# Designing a minibinder against an archaeal EVE domain

This site asks a binder to cover exposed hydrophobic side chains while accommodating the acidic and basic groups around them. Leucine, methionine and tryptophan lie among arginines, glutamates, a lysine and a histidine, spread over helix, strand and loop. The target is an EVE domain-containing protein from a Candidatus Bathyarchaeota archaeon.

Target sequence: MLINETPGYILRISHDDWVQQIFELNKYYSGILRHWRIGTPILLAKKTEVGDSFLGYGITDKVEMLWEMTPEEEHYCKENSWRCAITFKPLIRFQKPLPIKETFLVSDKRKGSFLHGAMLTEDQVDTILEQAEAQET

Starting binder sequence: VPSDEDLSPKAREALAIFRQVLSPEGFERISEAVRRIGSREADERAEEAIRIAARLRGMSPAERAAFLARHGEDIFEYLEESARELEEAERQ

The two are predicted to dock like this:
Amino acid sequence: MLINETPGYILRISHDDWVQQIFELNKYYSGILRHWRIGTPILLAKKTEVGDSFLGYGITDKVEMLWEMTPEEEHYCKENSWRCAITFKPLIRFQKPLPIKETFLVSDKRKGSFLHGAMLTEDQVDTILEQAEAQET
Amino acid sequence: VPSDEDLSPKAREALAIFRQVLSPEGFERISEAVRRIGSREADERAEEAIRIAARLRGMSPAERAAFLARHGEDIFEYLEESARELEEAERQ
């Protein structure tokens, strides 16, 4: 498709400790150096008891690189090998994790860690979000 | 045709500032990436390059040296990755 599409991305959460921080701060610290366009939807994935699952999504509102952070936040990022901070407005947590194997991604070649930073088309993002809404009954 | 006139105004401005404020080695490292960004007319990425360049220009020489010692590698890698991402998108 043409360069004016608004792609979405999957970002993985590696540890339980970070889940609470992300949803309390509306902020994801990324180890990936990438141009994150404002307005980009990001699906947050994590291994759960029911398998690899989407926990929620956010819309990128602000991106701060290490050189744009306060010294305290920069230090925190360096301790964790993070390279930028993505602030969401909004950040939505699903009431139930959506297992990735229950989405069209079950047949996708990109599995596990290969999904981290993976790009999704606008239609793919919409499909996943509609599925997450449907399971909240 | 090879010339500065093939680059966006923002990319030309960013390169001019980077040449002024970076060491010759630093400029050599990122100049290809910034030219690539500017030849694709990716305005958001060129605006980021200008913002970085302008911030460096606004520092004293001592502040700039300390800032680049602390963040230079990340900045250069970010600009290089930005150029690579544009190239990968165009291979579709």

The 92-residue binder meets the target with its third and fourth helices. All structures and binding effects here are computed predictions, not experimental findings. Every mutation is in the binder, and each mutant is compared with the parent, the best design up to that point.

## Glutamate 44 to histidine, arginine 45 to leucine, phenylalanine 67 to tyrosine, histidine 71 to glutamine

On helix 3, Glu44 and Arg45 touch target His35, and Glu44 pairs with target Arg37. On helix 4, Phe67 and His71 lie against target Trp67. The mutant is predicted to weaken binding greatly. It has no reliable placement, so the loss cannot be traced to one mutation.

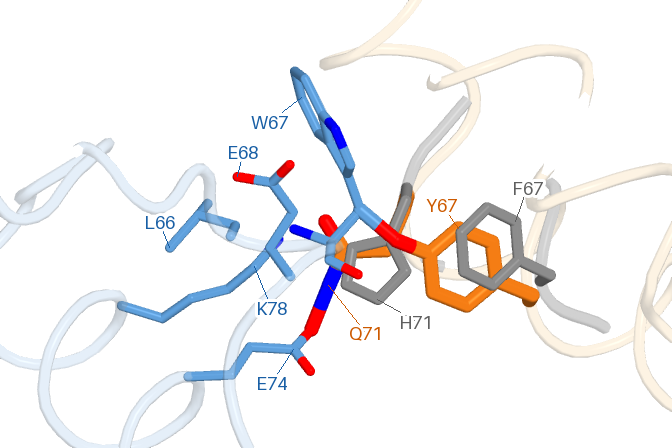
Histidine 71 to glutamine and phenylalanine 67 to tyrosine near target Leu66, Trp67 and Glu74, with old side chains gray, new ones orange and target residues blue. Each close-up shows one of several predicted models, with close polar atoms joined by dashes; some don't hold up in repeat predictions, and the text doesn't count them.

## Glutamate 48 to histidine, arginine 51 to tyrosine, arginine 70 to lysine

Glu48 hydrogen-bonds to target His35, Arg51 has no lasting contact, and Arg70 forms a salt bridge with target Glu74. Predicted binding weakens. Lys70 keeps the bridge and Tyr51 grazes target Glu68. His48 touches target His35 but hydrogen-bonds to Glu68 instead, an exchange that may contribute to the loss.

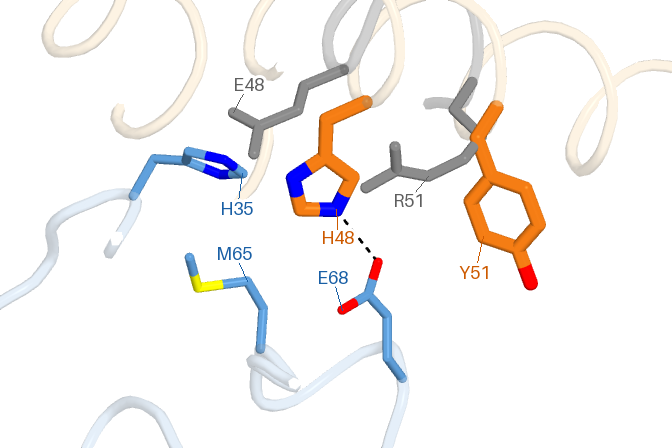
Glutamate 48 to histidine and arginine 51 to tyrosine, with target His35, Met65 and Glu68.

## Arginine 70 to methionine

Arg70 pairs with target Glu74 but also sits near the like-charged target Lys78. This mutation is predicted to weaken binding. Neutral methionine only brushes both residues, suggesting that the salt bridge is worth more than the repulsion costs.

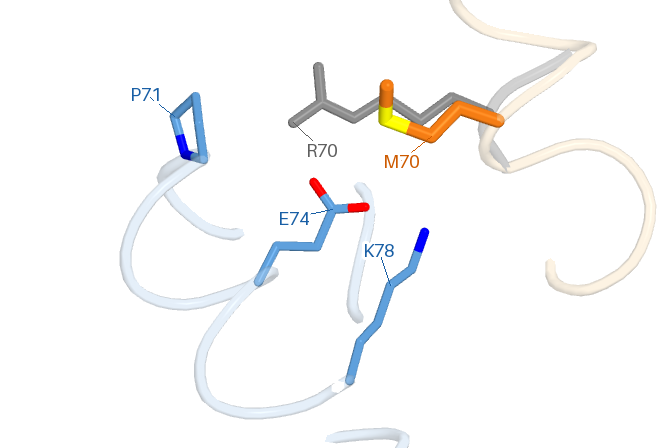
Arginine 70 to methionine, with target Glu74 and Lys78.

## Glutamate 44 to isoleucine, arginine 45 to lysine, glutamate 85 to aspartate

Glu44 and Glu85 pair with target Arg37 and Arg34, respectively, while Arg45 rests against His35 in the same target loop. Much weaker binding is predicted, and the docking becomes uncertain. Removing one acid and shortening another may loosen the hold on this basic loop.

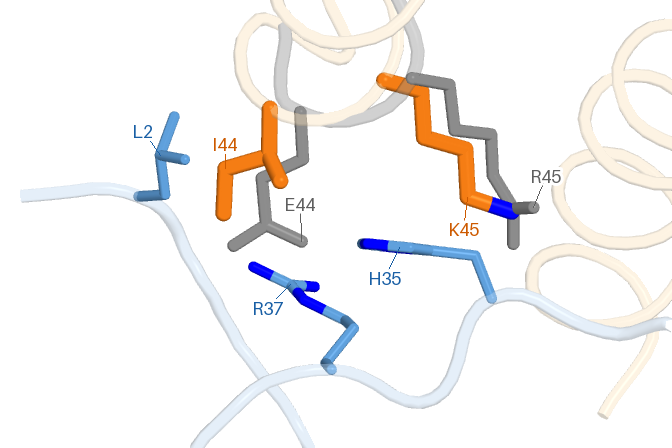
Glutamate 44 to isoleucine and arginine 45 to lysine, with target His35 and Arg37.

## Isoleucine 75 to glutamine

Ile75, on helix 4, lies against target Trp67. This single mutation is predicted to weaken binding sharply, leaving no dependable model of the complex. A polar amide is probably a poor substitute for a branched hydrocarbon beside the indole ring.

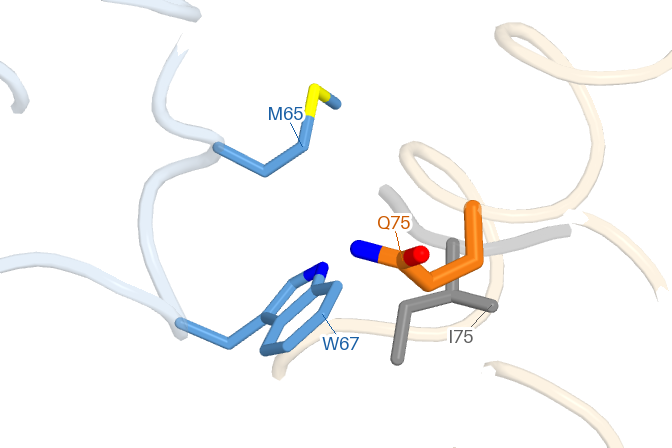
Isoleucine 75 to glutamine, with target Met65 and Trp67.

## Arginine 45 to lysine, arginine 70 to alanine, glutamate 77 to aspartate

Arg45 touches target His35, Arg70 pairs with target Glu74, and Glu77 contacts target Leu33 and bridges to Arg83. Predicted binding falls steeply, with no clear docking arrangement. Alanine cannot form the bridge at 70 and aspartate may fall short at 77, but their effects are not separable.

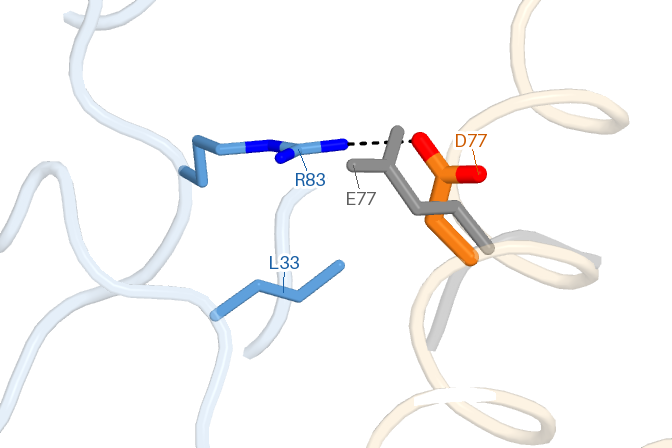
Glutamate 77 to aspartate, with target Leu33 and Arg83.

## Arginine 55 to tyrosine, arginine 70 to glutamate, aspartate 74 to leucine, glutamate 85 to tyrosine

Arg55 hydrogen-bonds to the backbone of target Trp67. Binder Arg70, Asp74 and Glu85 pair with target Glu74, Arg83 and Arg34, respectively. The mutations are predicted to weaken binding severely. No trustworthy placement emerges, plausibly because none of those charge pairs can survive.

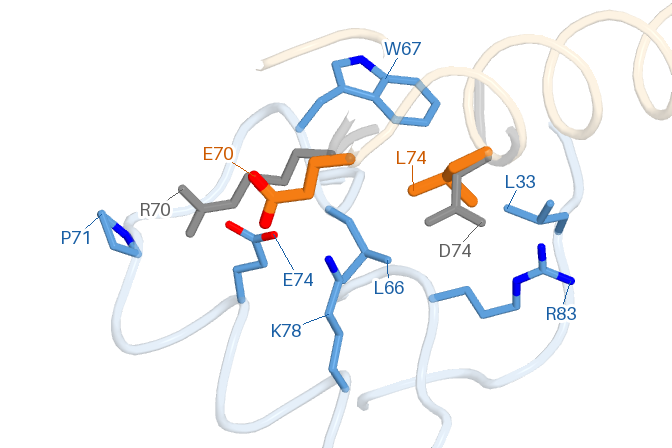
Aspartate 74 to leucine and arginine 70 to glutamate, overlaid on the parent's pose, with target Trp67, Glu74 and Arg83.

## Glutamate 44 to aspartate, phenylalanine 67 to valine, arginine 70 to methionine

Glu44 engages target His35 and Arg37, Phe67 touches target Trp67, and Arg70 pairs with target Glu74. Binding is expected to weaken. Asp44 keeps only the Arg37 bridge, and Val67 still reaches the target tryptophan, although binder Asp74 and Tyr78 lose it. Met70 has no stable partner and, being unfavorable alone, may explain the result.

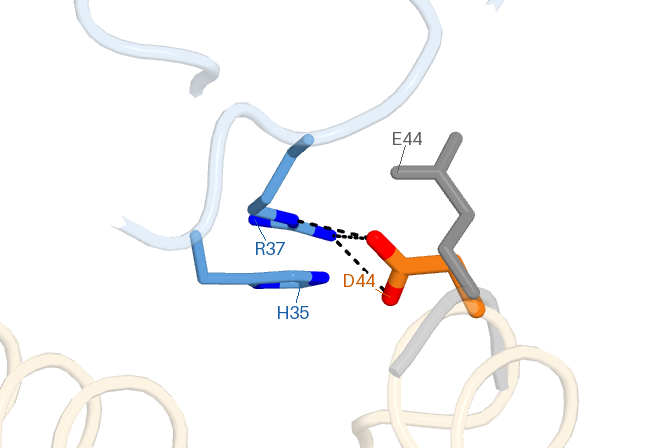
Glutamate 44 to aspartate, with the parent overlaid on the new pose, beside target His35 and Arg37.

## Arginine 45 to glutamine, glutamate 48 to aspartate, aspartate 74 to tyrosine

Arg45 and Glu48 contact target His35, while Asp74 touches target Trp67 and pairs with Arg83. The combination is predicted to strengthen binding and becomes the parent. Gln45 and Asp48 preserve the histidine contacts. Tyr74 spreads across target Leu33, Met65, Leu66, Trp67 and Arg83, hydrogen-bonding to the backbones of Leu66 and Arg83. That coverage may outweigh the lost salt bridge, though removing a positive charge at 45 could also help.

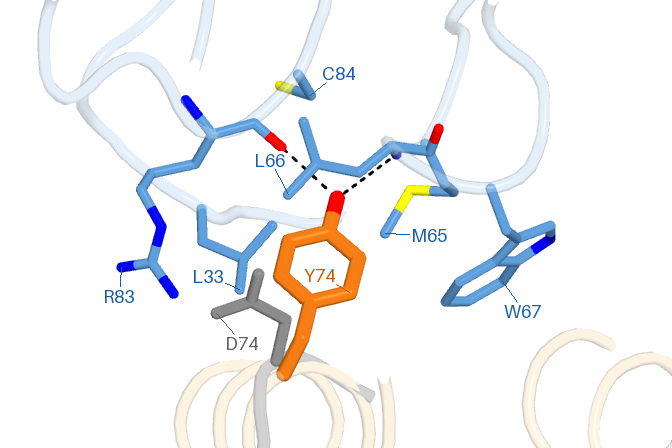
Aspartate 74 to tyrosine, with target Leu33, Met65, Leu66, Trp67 and Arg83.

## Glutamate 32 to arginine, glutamate 44 to aspartate, tyrosine 74 to glutamate, serine 82 to isoleucine

Glu32 has no regular target partner, Glu44 engages target His35 and Arg37, Tyr74 covers the patch around target Trp67, and Ser82 skims His35. Predicted binding strengthens, and all four mutations carry forward.

Binder Glu74 restores the bridge to target Arg83 while touching Leu66 and Trp67. Asp44 keeps the Arg37 bridge, and Arg32 stays out of contact. Ile82 settles against target His35, as binder Tyr78 leaves it and regains target Trp67. The charge pair and added nonpolar contact are both plausible contributors.

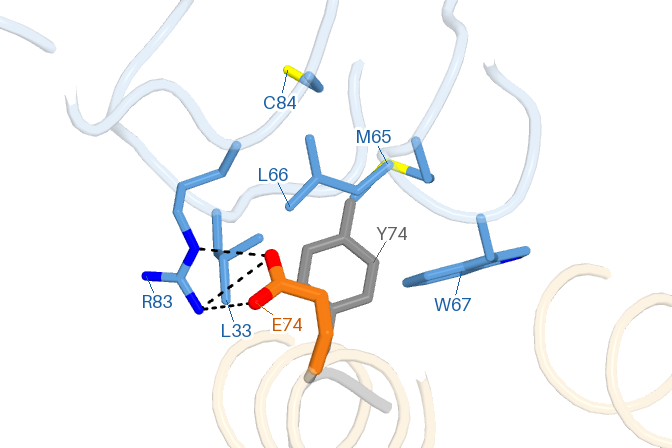
Tyrosine 74 to glutamate, with target Leu66, Trp67 and Arg83.

## Glutamate 81 to lysine

Glu81 lies against target Leu33. Predicted binding is essentially unchanged, and the parent stays. Lysine makes the same contact, which probably depends on the side chain's hydrocarbon stem. Binder Glu85 loses its bridge to target Arg34 without evident cost.

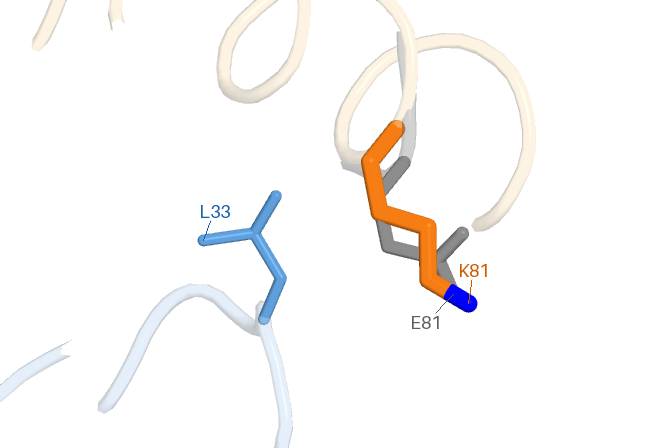
Glutamate 81 to lysine, with target Leu33.

## Histidine 71 to glutamine

In this parent, His71 rests against target Trp67. The mutation is predicted to weaken binding. Glutamine retains that contact and adds a hydrogen bond to target Glu74, so the contacts alone do not explain the loss. A ring may simply suit the indole better.

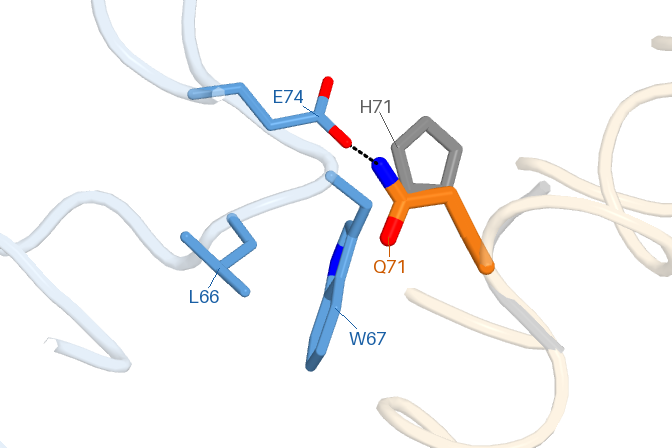
Histidine 71 to glutamine, with target Leu66, Trp67 and Glu74.

## Alanine 42 to glycine, glutamate 74 to arginine, glutamate 81 to glutamine

Ala42 sits in a loop without steady target contact, binder Glu74 pairs with target Arg83, and Glu81 touches target Leu33. The prediction is for far weaker binding. Gly42 and Gln81 leave their contacts unchanged. Arg74 puts positive charge near target Lys78 and Arg83, making repulsion the likeliest cause.

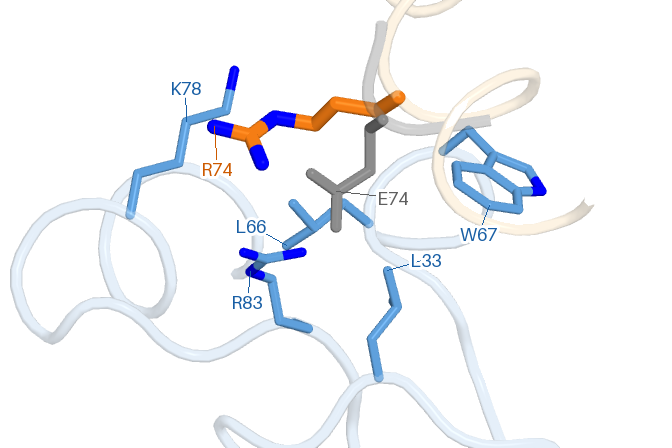
Glutamate 74 to arginine, with target Trp67, Lys78 and Arg83.

## Glutamine 45 to glutamate, isoleucine 52 to tyrosine, glutamate 77 to methionine

Gln45 touches target His35, Ile52 touches target Trp67, and Glu77 bridges to target Arg83. Together the mutations are predicted to weaken binding greatly. Glu45 gains a bridge to target Arg37, but Tyr52 loses the tryptophan and Met77 only grazes target Leu33 and Arg83. Those losses apparently outweigh the new pair.

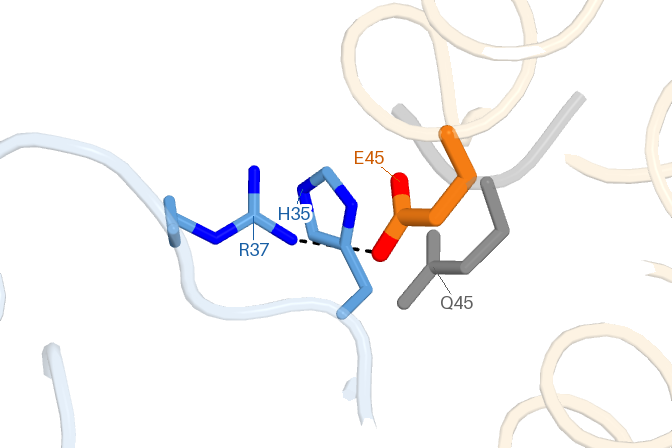
Glutamine 45 to glutamate, with target His35 and Arg37.

## Aspartate 48 to alanine, phenylalanine 67 to tyrosine, glutamate 85 to methionine

Asp48 hydrogen-bonds to target His35, Phe67 touches target Trp67, and Glu85 pairs with target Arg34. Predicted binding holds about level, so the parent is retained. Ala48 and Met85 keep only glancing contact. Compensation may come from binder Tyr78, which now hydrogen-bonds to target His35, and binder Tyr67, which replaces Arg55 in bonding to the target Trp67 backbone.

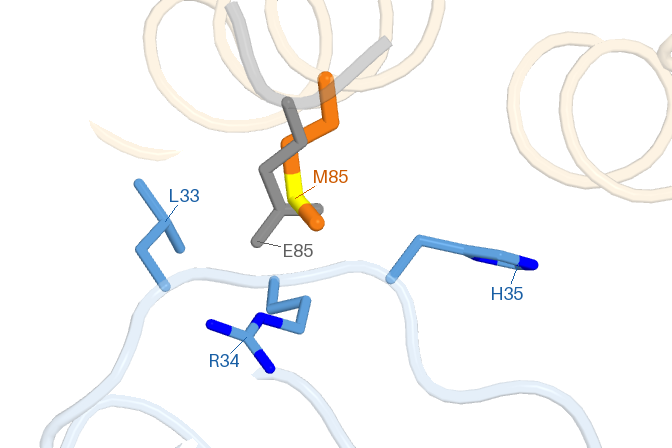
Glutamate 85 to methionine, with target Leu33, Arg34 and His35.

## Arginine 55 to glutamate, arginine 70 to histidine, tyrosine 78 to histidine

Arg55 bonds to the target Trp67 backbone, Arg70 pairs with target Glu74, and Tyr78 covers target Met65 and Trp67. A large loss of binding is predicted, and the binder's position is unresolved. Losing positive charge near the target's glutamates and shrinking the ring at 78 could both matter.

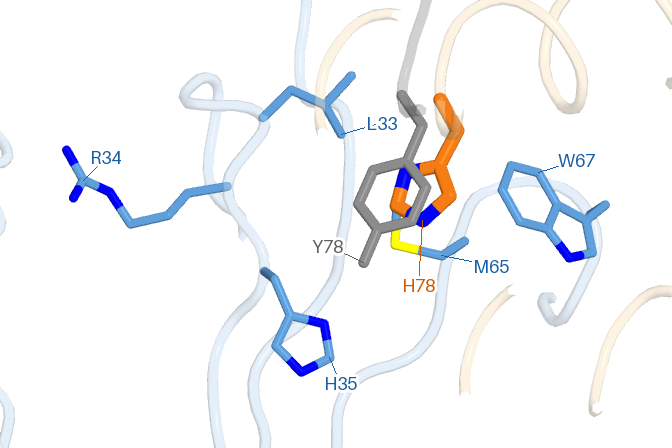
Tyrosine 78 to histidine, with target His35, Met65 and Trp67.

## Glutamine 45 to tyrosine

Gln45 lies against target His35. This mutation is predicted to strengthen binding, and the mutant becomes the parent. Tyrosine touches the same histidine, probably offering it a broader, flatter surface. Binder Glu85 also gains a hydrogen bond to that residue's backbone.

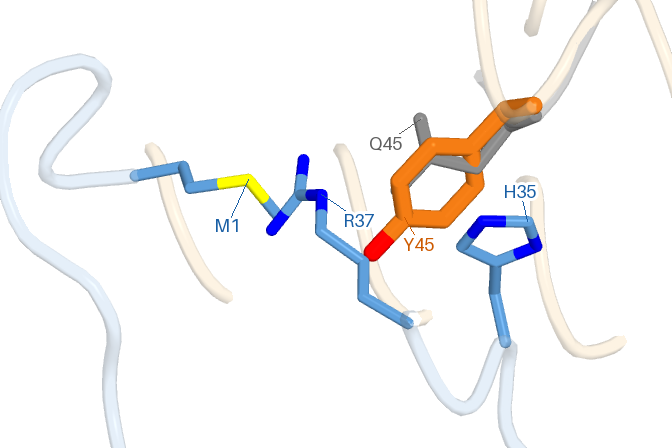
Glutamine 45 to tyrosine, with target His35 and Arg37.

## Histidine 71 to tyrosine

His71 contacts target Trp67. Little change in binding is predicted, and the parent stands. Tyrosine keeps the tryptophan contact, reaches target Leu66 and hydrogen-bonds to target Glu74. Together with the glutamine result, this suggests that a ring matters more here than extra contacts.

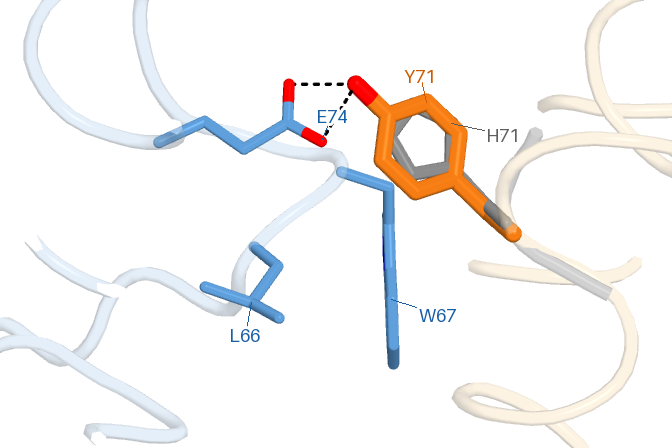
Histidine 71 to tyrosine, with target Leu66, Trp67 and Glu74.

## Glutamate 74 to lysine

Binder Glu74 touches target Leu66 and Trp67 and pairs with Arg83. Lysine is predicted to weaken binding drastically. It sits near target Lys78, keeping only the Leu66 contact. The binder shifts, Glu81 replaces Glu77 as the partner of target Arg83, and Ile82 leaves the target loop. This isolated reversal supports the inference that positive charge is unfavorable at 74.

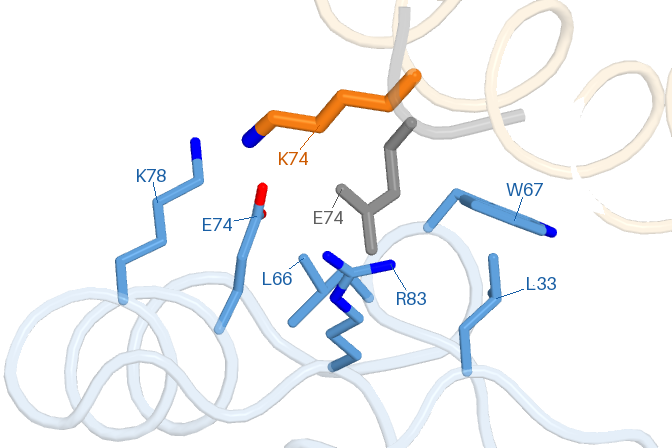
Glutamate 74 to lysine, with target Trp67, Lys78 and Arg83.

## The resulting design

The best design is the glutamine 45 to tyrosine mutant, which also carries Arg32, Asp44, Asp48, Glu74 and Ile82. Its interface is confidently modelled, and it is predicted to bind far more strongly than the starting binder.

Final binder sequence: VPSDEDLSPKAREALAIFRQVLSPEGFERISRAVRRIGSREADDYAEDAIRIAARLRGMSPAERAAFLARHGEEIFEYLEEIARELEEAERQ

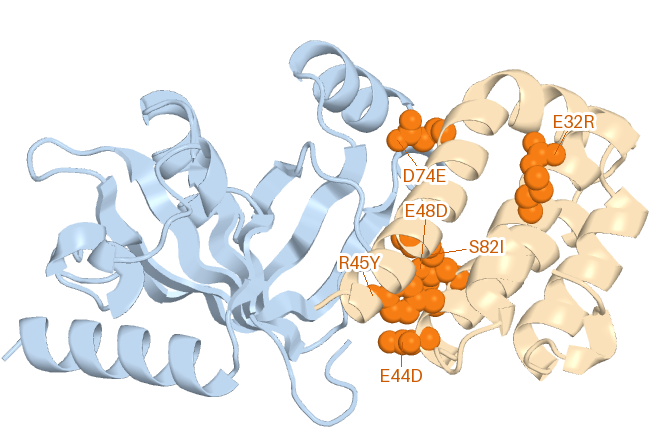
The final complex, with the target pale blue, the binder pale orange and side chains that differ from the start as orange spheres.

## What the target wants

The predictions favor a largely nonpolar surround for target Trp67, built from binder Ile52, Phe67, His71, Ile75 and Tyr78, with Arg55 bonding to its backbone. Position 75 appears to need a hydrophobic side chain, and 71 a ring, either histidine or tyrosine. Glutamine is best avoided at both.

Target Arg83 is best met by glutamates at binder positions 74 and 77. Tyrosine can also be accommodated at 74, but lysine and arginine are strongly disfavored. Binder position 70 prefers arginine to neutral methionine.

At the target's His35 loop, the favored design has tyrosine at 45, isoleucine at 82 and an acid at 44 facing target Arg37. Only the tyrosine's benefit is shown in isolation. Binder position 81 tolerates either charge, and the polar contacts at 48 and 85 appear replaceable when others compensate.